The target is a thioredoxin-dependent peroxiredoxin from Planctomycetota, possibly a single domain of the protein. Its site consists mostly of loops, with a little helix and strand, and mixes nonpolar and charged side chains.

Target sequence: MIEPGEKAPAFSLKDQNGRLRRLSEFRGQLVVIYFYPEDDTPLCTTQACQFRDVTPELKKLGAVVLGISPQGVESKKAFAEKFELPFPVLADEKMTEKGPAVSVAYGAWGEKNMYGKIVRSMLRTTYLIGADGKVVRRWDRVKTPGHGEKVLGAVKAARD

Starting design, a 63-residue helical minibinder: SLYELLEEFQKYAKGDDLEKMDDLYIYLHGMKPETEEEREEYRRLKEKIKKMLEEKLEEYKNQ

The two are predicted to dock like this:
């Protein structure tokens, strides 16, 4: 896990249009990164729509949203088109022995209890990254109801 | 059985554990049914989970 005050790990991932996106291209802006398990599940869709709904306010505040999950570019394209997502959803498709490379680097991949079994999977994690590329805030094991508004509130607070 | 798994998830829905319910949806999505009967049962369970998630999220909107 990356702690507040630490530099956020760099990445280079393709978005839903196949365009390569880097964290460094957003220097000078606040960056919301949220890690989610899978495109187009009921709950992941709800979370994406929450961020869609607050995107206009976030943009006014100088903030961008990036969603990250292990599915590939084709899945991202379908997901973003289906729900009219106005922000990049990035394909963390390079699988290492520990899991998807960027998700592992951010500590968003780890042990989860699934019906008595311990498995390694995506941990719902959201980061707010400052204009200087350092982590301002982290939300662990995110619960979906109200999360978009909670993050919007944190972005407002981080501005002033 | 799948029925028993659904009953366990109804308990999590009562406790507002939406994330565990979505995790089961993901789990079933990745399963490969060996018979048409299994395929239909997985589909029905996924739809039940989806409906329960939608109902629970709607309740939060109406608070």
């Amino acid at each position: 896990m990356i702690e507040p005050g630490e530099k956020a790990p760099a990445f280079s991932l393709k978005d839903q249009n196949g365009r390569l996106r880097r964290l460094s291209e957003f220097r000078g802006q606040l960056v919301v990164i949220y890690f989610y398990p899978e495109d187009d599940t009921p709950l992941c869709t709800t979370q994406a729509c929450q961020f869609r709904d607050v995107t206009p306010e976030l943009k006014k505040l100088g903030a961008v949203v990036l969603g990250i999950s292990p599915q590939g570019v084709e899945s991202k394209k379908a997901f973003a088109e289906k729900f009219e997502l106005p922000f990049p959803v990035l394909a963390d498709e390079k699988m290492t022995e520990k899991g998807p490379a960027v998700s592992v680097a951010y500590g968003a991949w780890g042990e989860k209890n699934m019906y008595g079994k311990i498995v390694r999977s995506m941990l719902r994690t959201t980061y707010l990254i400052g204009a200087d590329g350092k982590v301002v805030r982290r939300w662990d094991r995110v619960k979906t109801p109200g999360h978009g508004e909670k993050v919007l509130g944190a972005v407002k607070a981080a501005r002033d | 059985s799948l029925y028993e798994l659904l009953e366990e998830f109804q308990k999590y829905a009562k406790g507002d554990d939406l994330e565990k319910m979505d995790d089961l949806y993901i789990y079933l999505h990745g399963m490969k049914p060996e018979t048409e009967e299994e395929r239909e049962e997985y589909r029905r369970l996924k739809e039940k989970i989806k409906k329960m998630l939608e109902e629970k999220l709607e309740e939060y909107k109406n608070q």

All structures and effects described here came from computation, and none from experiment.

The starting binder laid its second helix across the site, with Leu18, Glu19 and Asp22 around target Leu43, and Tyr25 against target Thr41 and Pro42. Its third helix also covered Pro42 and Leu43, while its first reached target Tyr115.

The complex between the target and the p.Lys50Arg/p.Leu53Lys variant was predicted to bind far less tightly than the starting one. Binder Lys50 and Leu53, in the third helix, had both rested on target Pro42, and the variant found no reliable placement. A proline ring offers nonpolar surface, so replacing leucine with a charged residue may have been costly, although the two substitutions were not separated.

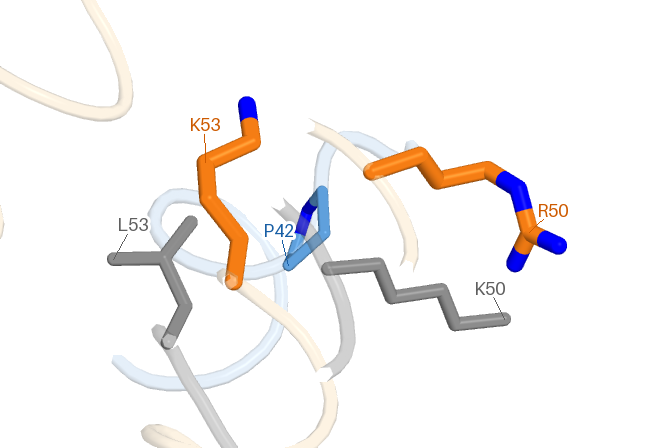
The p.Lys50Arg/p.Leu53Lys substitutions beside target Pro42, with old side chains gray, new ones orange and target residues blue. Throughout, dashed lines are the polar contacts of just the one model drawn; the discussion ignores those that don't recur across predictions.

Adding p.Phe9Leu/p.Ile26Phe to the binder was expected to weaken binding. Phe9 had only grazed target Tyr115, whereas Ile26 had fitted against target Pro37, Glu38 and Thr41. This variant could not be placed with confidence either, perhaps because a rigid ring was too bulky for that loop.

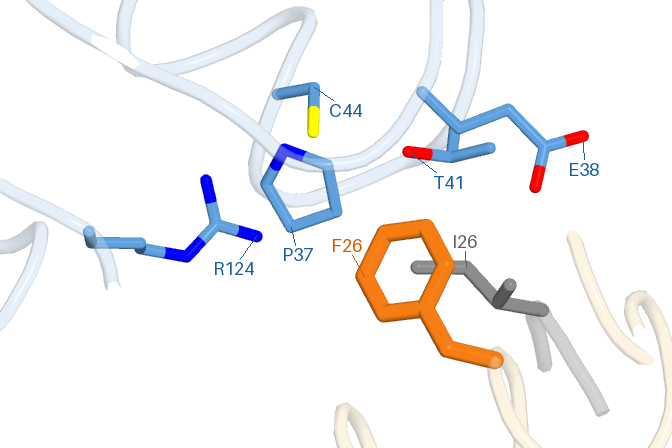
The p.Ile26Phe substitution with target Pro37, Glu38 and Thr41.

Per the model, binding after p.Phe9His/p.Glu19Leu moved downward. His9 made no lasting contact. Glu19 had touched target Leu43 and Lys143 and hydrogen-bonded to the Thr144 backbone, but leucine, which has no polar group to offer, kept only the Lys143 contact. The binder shifted, and its Tyr12 and Lys20 let go of target Tyr115.

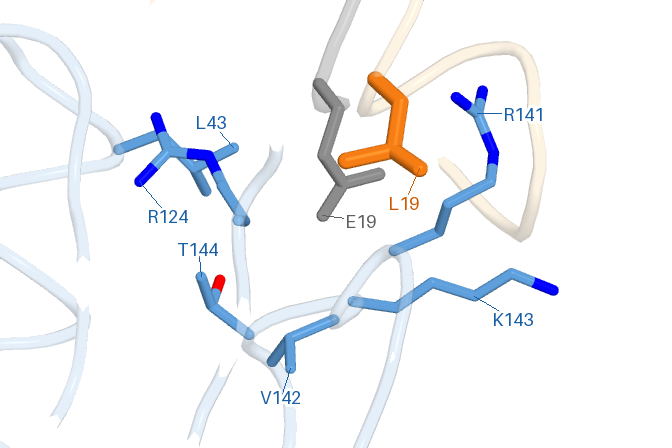
The p.Glu19Leu substitution with target Leu43, Lys143 and Thr144.

The p.Tyr27Leu/p.His29Lys change was predicted to help binding. In the second helix, Leu27 settled against target Met114, which the tyrosine had only brushed. Lys29 kept the histidine's contact with target Glu38 and added a salt bridge to it, plus a hydrogen bond to the Asp39 backbone. Either the closer nonpolar fit or the positive charge beside an acidic loop could explain the gain. The binder also moved, bringing its Tyr3 onto target Asp40, Thr41 and Pro42. Both substitutions were carried forward.

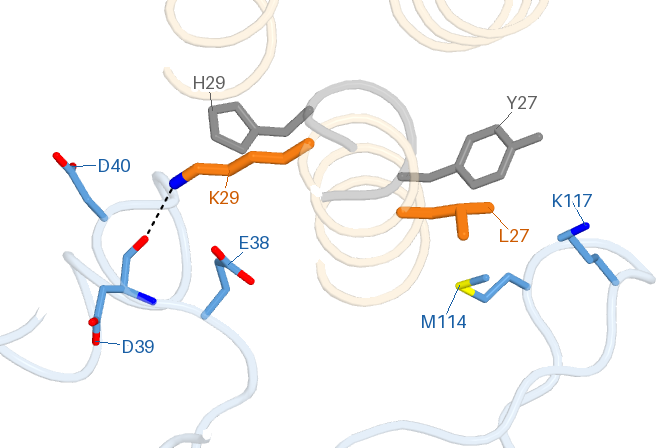
The p.Tyr27Leu/p.His29Lys substitutions with target Glu38, Asp39 and Met114.

The computed affinity conferred by p.Asp22Arg/p.Lys56Tyr trailed far behind that of the best design so far. Asp22 had hydrogen-bonded to target Thr41 and the Leu43 backbone and formed a salt bridge with Arg124, while Lys56 had lain against target Tyr115. No dependable binding arrangement emerged. A long, positive side chain facing Arg124 plausibly caused crowding and repulsion, though Tyr56 may have contributed.

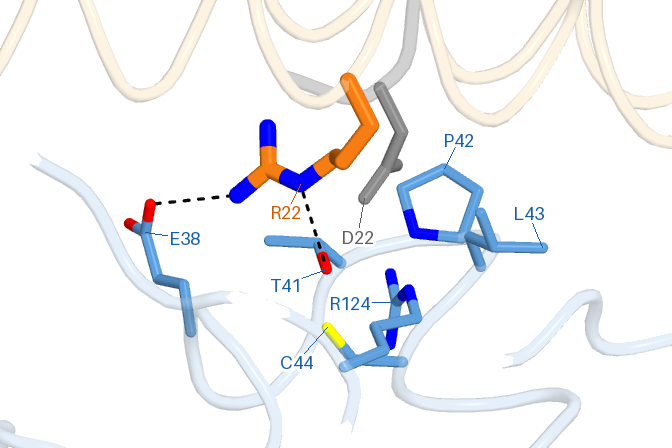
The p.Asp22Arg substitution with target Thr41, Leu43 and Arg124.

In the prediction, p.Leu18Phe/p.Tyr25Phe was roughly binding-neutral, and the pair was not kept. Phe18 retained the leucine's contact with target Leu43 and also reached Pro42, although binder Gln10 lost its hold on that proline. Phe25 covered target Thr41 and Pro42 as the tyrosine had, suggesting that the ring mattered more than the hydroxyl.

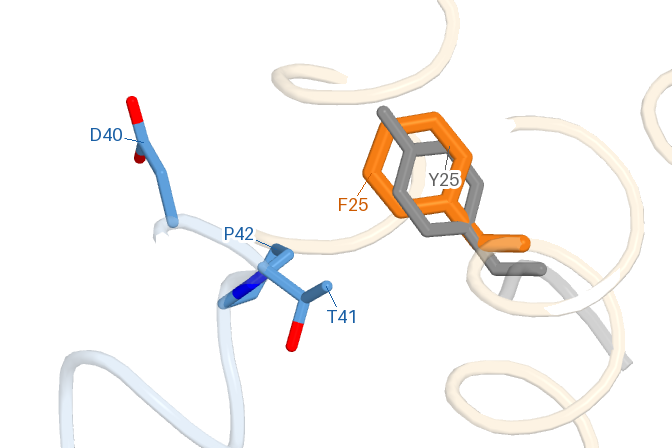
The p.Tyr25Phe substitution with target Asp40, Thr41 and Pro42.

The modelled complex with p.Tyr3Arg/p.Leu6Tyr bound less tightly than the best design so far. In the first helix, Tyr6 stayed on target Pro42 as the leucine had. Arg3 gained a salt bridge with target Asp40, but gave up the tyrosine's contact with Thr41 and sat near the like charge of target Lys82. Binder Asp22 also lost its hydrogen bonds to Thr41 and Leu43, so the new charge pair apparently did not cover the costs.

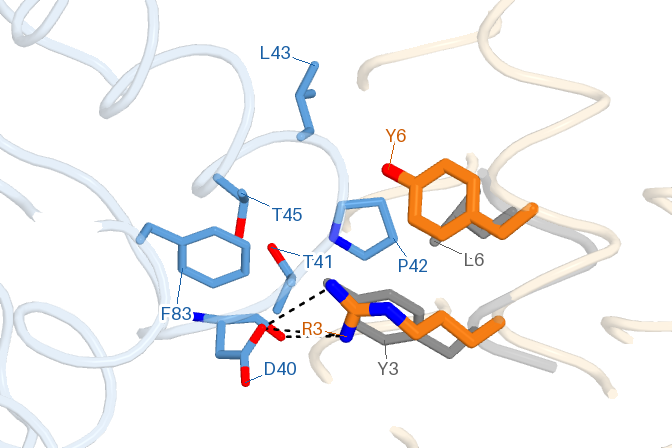
The p.Tyr3Arg/p.Leu6Tyr substitutions with target Asp40, Thr41 and Pro42.

Introducing p.Glu19Gln/p.Met21Trp was expected to make binding much weaker. Gln19 lost the glutamate's hydrogen bond to the target Thr144 backbone and only skimmed Leu43, Arg124 and Val142. Trp21 scarcely reached target Tyr115, where methionine had made good contact. Glutamine is close to glutamate in shape, so the missing charge may have mattered beside target Arg124 and Lys143, but the bulky tryptophan could also have been responsible.

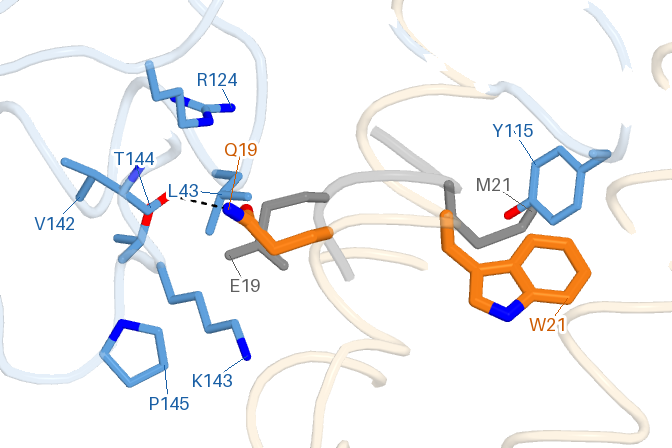
The p.Glu19Gln/p.Met21Trp substitutions with target Leu43, Tyr115, Arg124 and Thr144.

With p.Met21Ile/p.Leu24Trp, modelled binding fell steeply. Ile21 lost the methionine's contact with target Tyr115, and Trp24 touched the same target Met114 and Tyr115 as the smaller leucine. Elsewhere, binder Glu19 came away from target Leu43. Both replacements for Met21 had loosened the Tyr115 contact, hinting that a flexible, unbranched chain suited that spot.

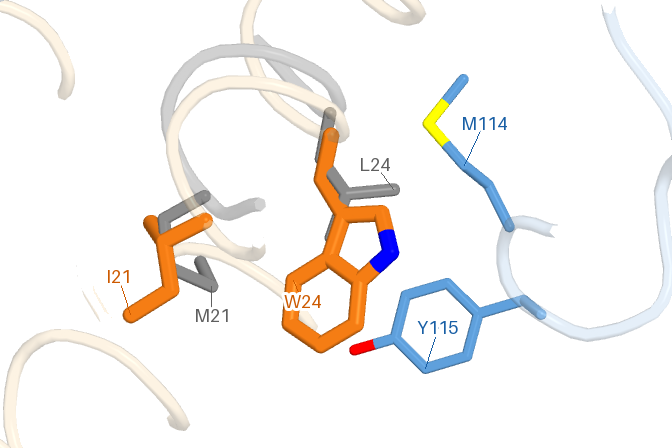
The p.Met21Ile/p.Leu24Trp substitutions with target Met114 and Tyr115.

The p.Asp22Ser/p.Ile49Thr change helped predicted binding greatly. Ser22 stayed against target Leu43 and hydrogen-bonded to Arg124, giving up the aspartate's salt bridge and its hydrogen bonds to Thr41 and the Leu43 backbone. Position 49, in the third helix, had no consistent target contact before or after. The binder repositioned: Tyr3 left the target, Leu5 and Glu8 met target Tyr115, and Glu19 gained a further hydrogen bond to Thr144. A smaller, neutral residue at 22 may have allowed this seating, though an indirect effect of Thr49 could not be excluded. This became the best design so far.

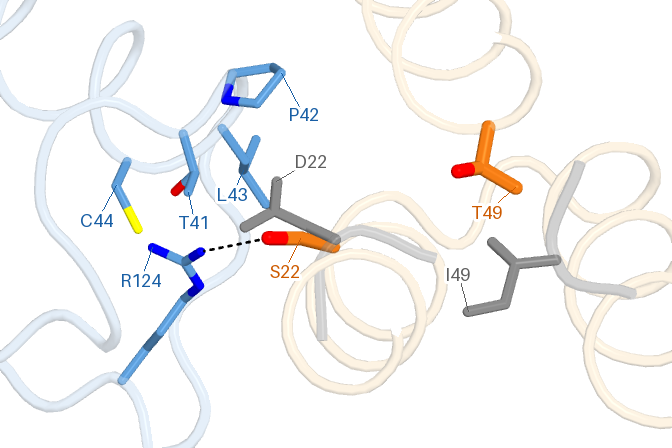
The p.Asp22Ser/p.Ile49Thr substitutions with target Thr41, Leu43 and Arg124.

The predicted affinity of p.Glu19Leu/p.Lys50Leu fell well short of the best design so far. Leu19 again held only target Lys143, losing Leu43 and the hydrogen bonds to Thr144, while Leu50 lost the lysine's contact with target Pro42. The first helix left Tyr115 for Thr41 and Pro42. Every variant replacing Glu19 had now fared worse, which suggested a real role for its carboxylate, although each carried a second substitution.

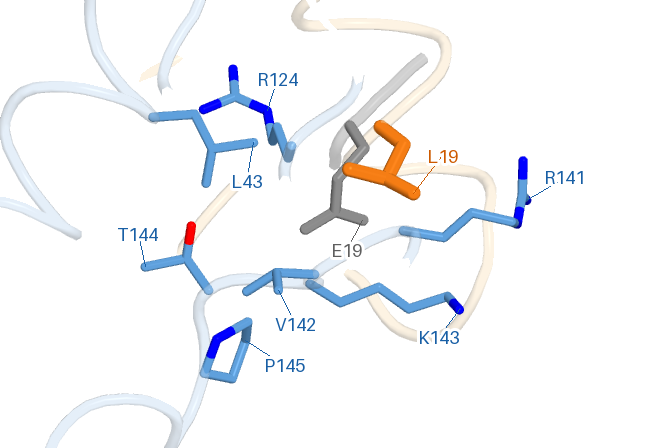
The p.Glu19Leu substitution with target Leu43, Lys143 and Thr144.

In the model, p.Glu8Trp/p.Glu54Met was a large loss for binding. Glu8 had leaned on target Tyr115 and Glu54 on target Pro42, and neither replacement kept a stable contact. The binder shifted, taking Leu5 and Leu27 off Tyr115. More hydrophobic side chains thus brought no extra packing at these positions.

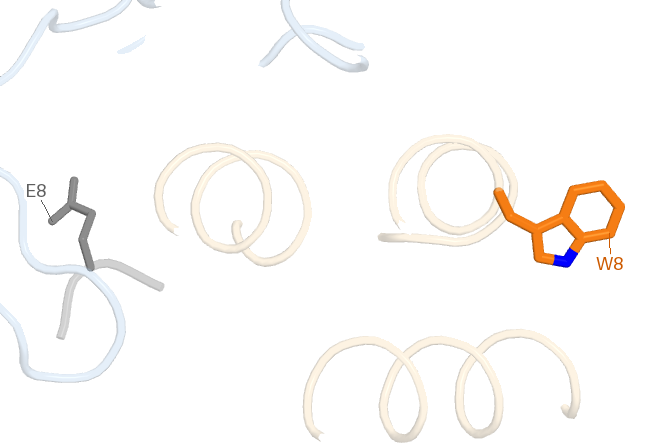
The p.Glu8Trp substitution, with the old binder laid onto the new pose and no target residue near enough to draw.

The complex with p.Glu8Trp/p.Leu18Tyr was computed to bind much less tightly than the best design so far. Glu8 had touched target Tyr115, and Leu18 target Leu43 and Pro145, but the variant had no trustworthy placement. Phenylalanine had earlier appeared tolerable at 18, so ring size alone was an unconvincing explanation. The tyrosine hydroxyl, the altered seating or Trp8 could each have been involved.

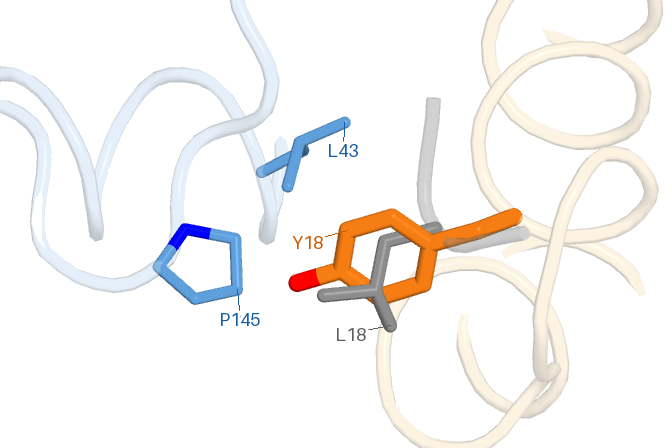
The p.Leu18Tyr substitution with target Leu43 and Pro145.

Adding p.Leu5Gly/p.Glu8His was expected to weaken binding sharply. Both positions lost target Tyr115, as did binder Leu27, and the first helix moved toward target Pro42. Glycine removes the packing side chain and tends to destabilize helices, which may have loosened this edge of the interface, though the share due to His8 was unknown.

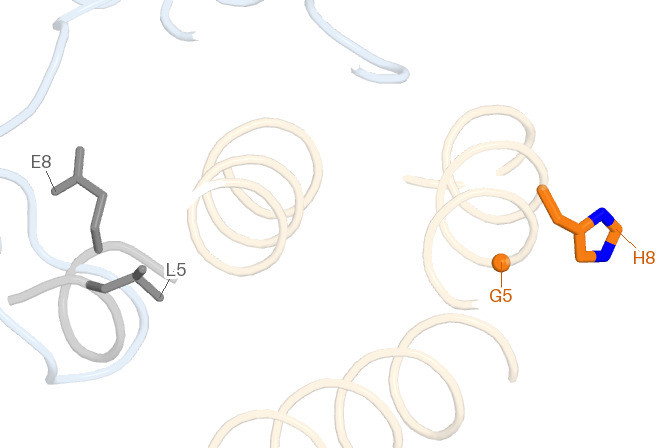
The p.Leu5Gly/p.Glu8His substitutions, with the old binder laid onto the new pose and no target residue close enough to show.

Per the model, p.Leu24Val/p.Lys50Gln lowered binding. Leu24 had sat against target Tyr115 and Lys50 against target Pro42, and both shorter replacements made only glancing contact. Binder Asp23 also lost touch with target Met114. Reduced reach was a plausible cause, though the earlier tryptophan at 24 and arginine at 50 gave no sign that larger was better.

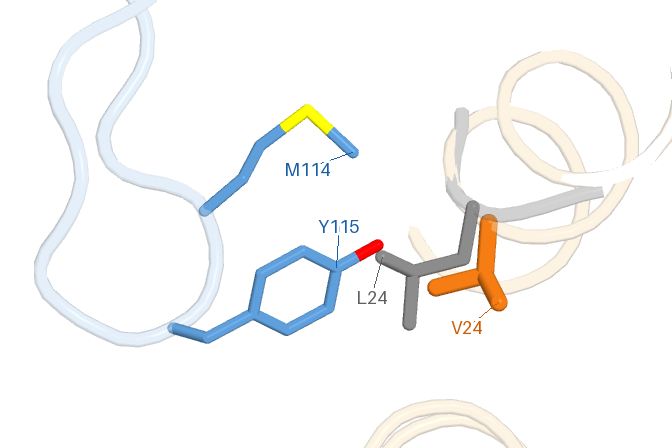
The p.Leu24Val substitution with target Met114 and Tyr115.

The p.Ser22Asp/p.Leu27Tyr change, which restored two starting residues, hurt predicted binding badly. Asp22 regained its hydrogen bond to target Thr41 and salt bridge with Arg124, and Tyr27 touched target Met114 and Tyr115 as leucine had. However, the binder shifted, Leu5 and Glu8 left Tyr115, and Glu19 lost its added hydrogen bond to Thr144. Since Lys29 and Thr49 were still present, the advantage appeared to depend on Ser22, Leu27 or both.

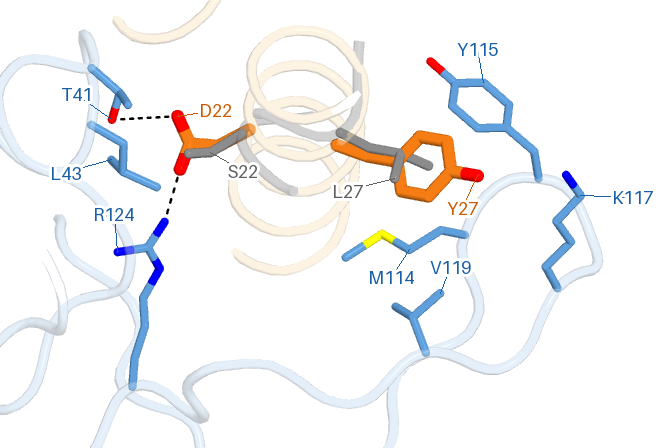
The p.Ser22Asp/p.Leu27Tyr substitutions with target Thr41, Met114, Tyr115 and Arg124.

The best design overall carried p.Asp22Ser/p.Tyr27Leu/p.His29Lys/p.Ile49Thr. It had a confidently modelled interface and was predicted to bind far better than the start.

Final design: SLYELLEEFQKYAKGDDLEKMSDLYILLKGMKPETEEEREEYRRLKEKTKKMLEEKLEEYKNQ

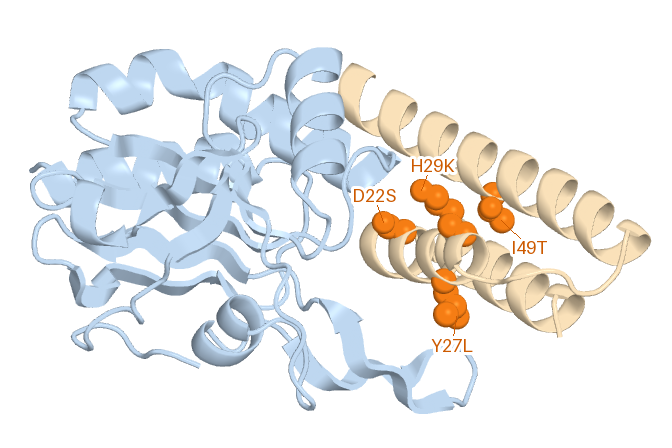
The whole final complex, with the target pale blue, the binder pale orange and side chains that differ from the start as orange spheres.

Because substitutions came in pairs, preferences at single positions remain inferences. The predictions favored a second helix carrying most of the interface, with glutamate at 19 to hydrogen-bond to target Thr144, a small polar serine at 22 by target Leu43 and Arg124, and lysine at 29 facing target Glu38. Binder Asp23 paired with target Lys112, but was never varied.

Around these, the predictions favored nonpolar cover of moderate size: leucines at 5, 24 and 27 on target Tyr115, with Leu27 also on Met114, isoleucine at 26 by target Pro37, an aromatic ring at 25 over target Pro42, and leucine or possibly phenylalanine at 18 by target Leu43. Binder Lys50, Leu53, Glu54 and Leu57 lined Pro42, while Glu8 and Met21 also seemed worth keeping.

The predictions argued against arginine at 22, lysine at 53, tryptophan at 8, 21 or 24, and shortening the side chains that reach target Tyr115. Overall, they favored side chains that let the whole binder seat well, even at the price of a salt bridge.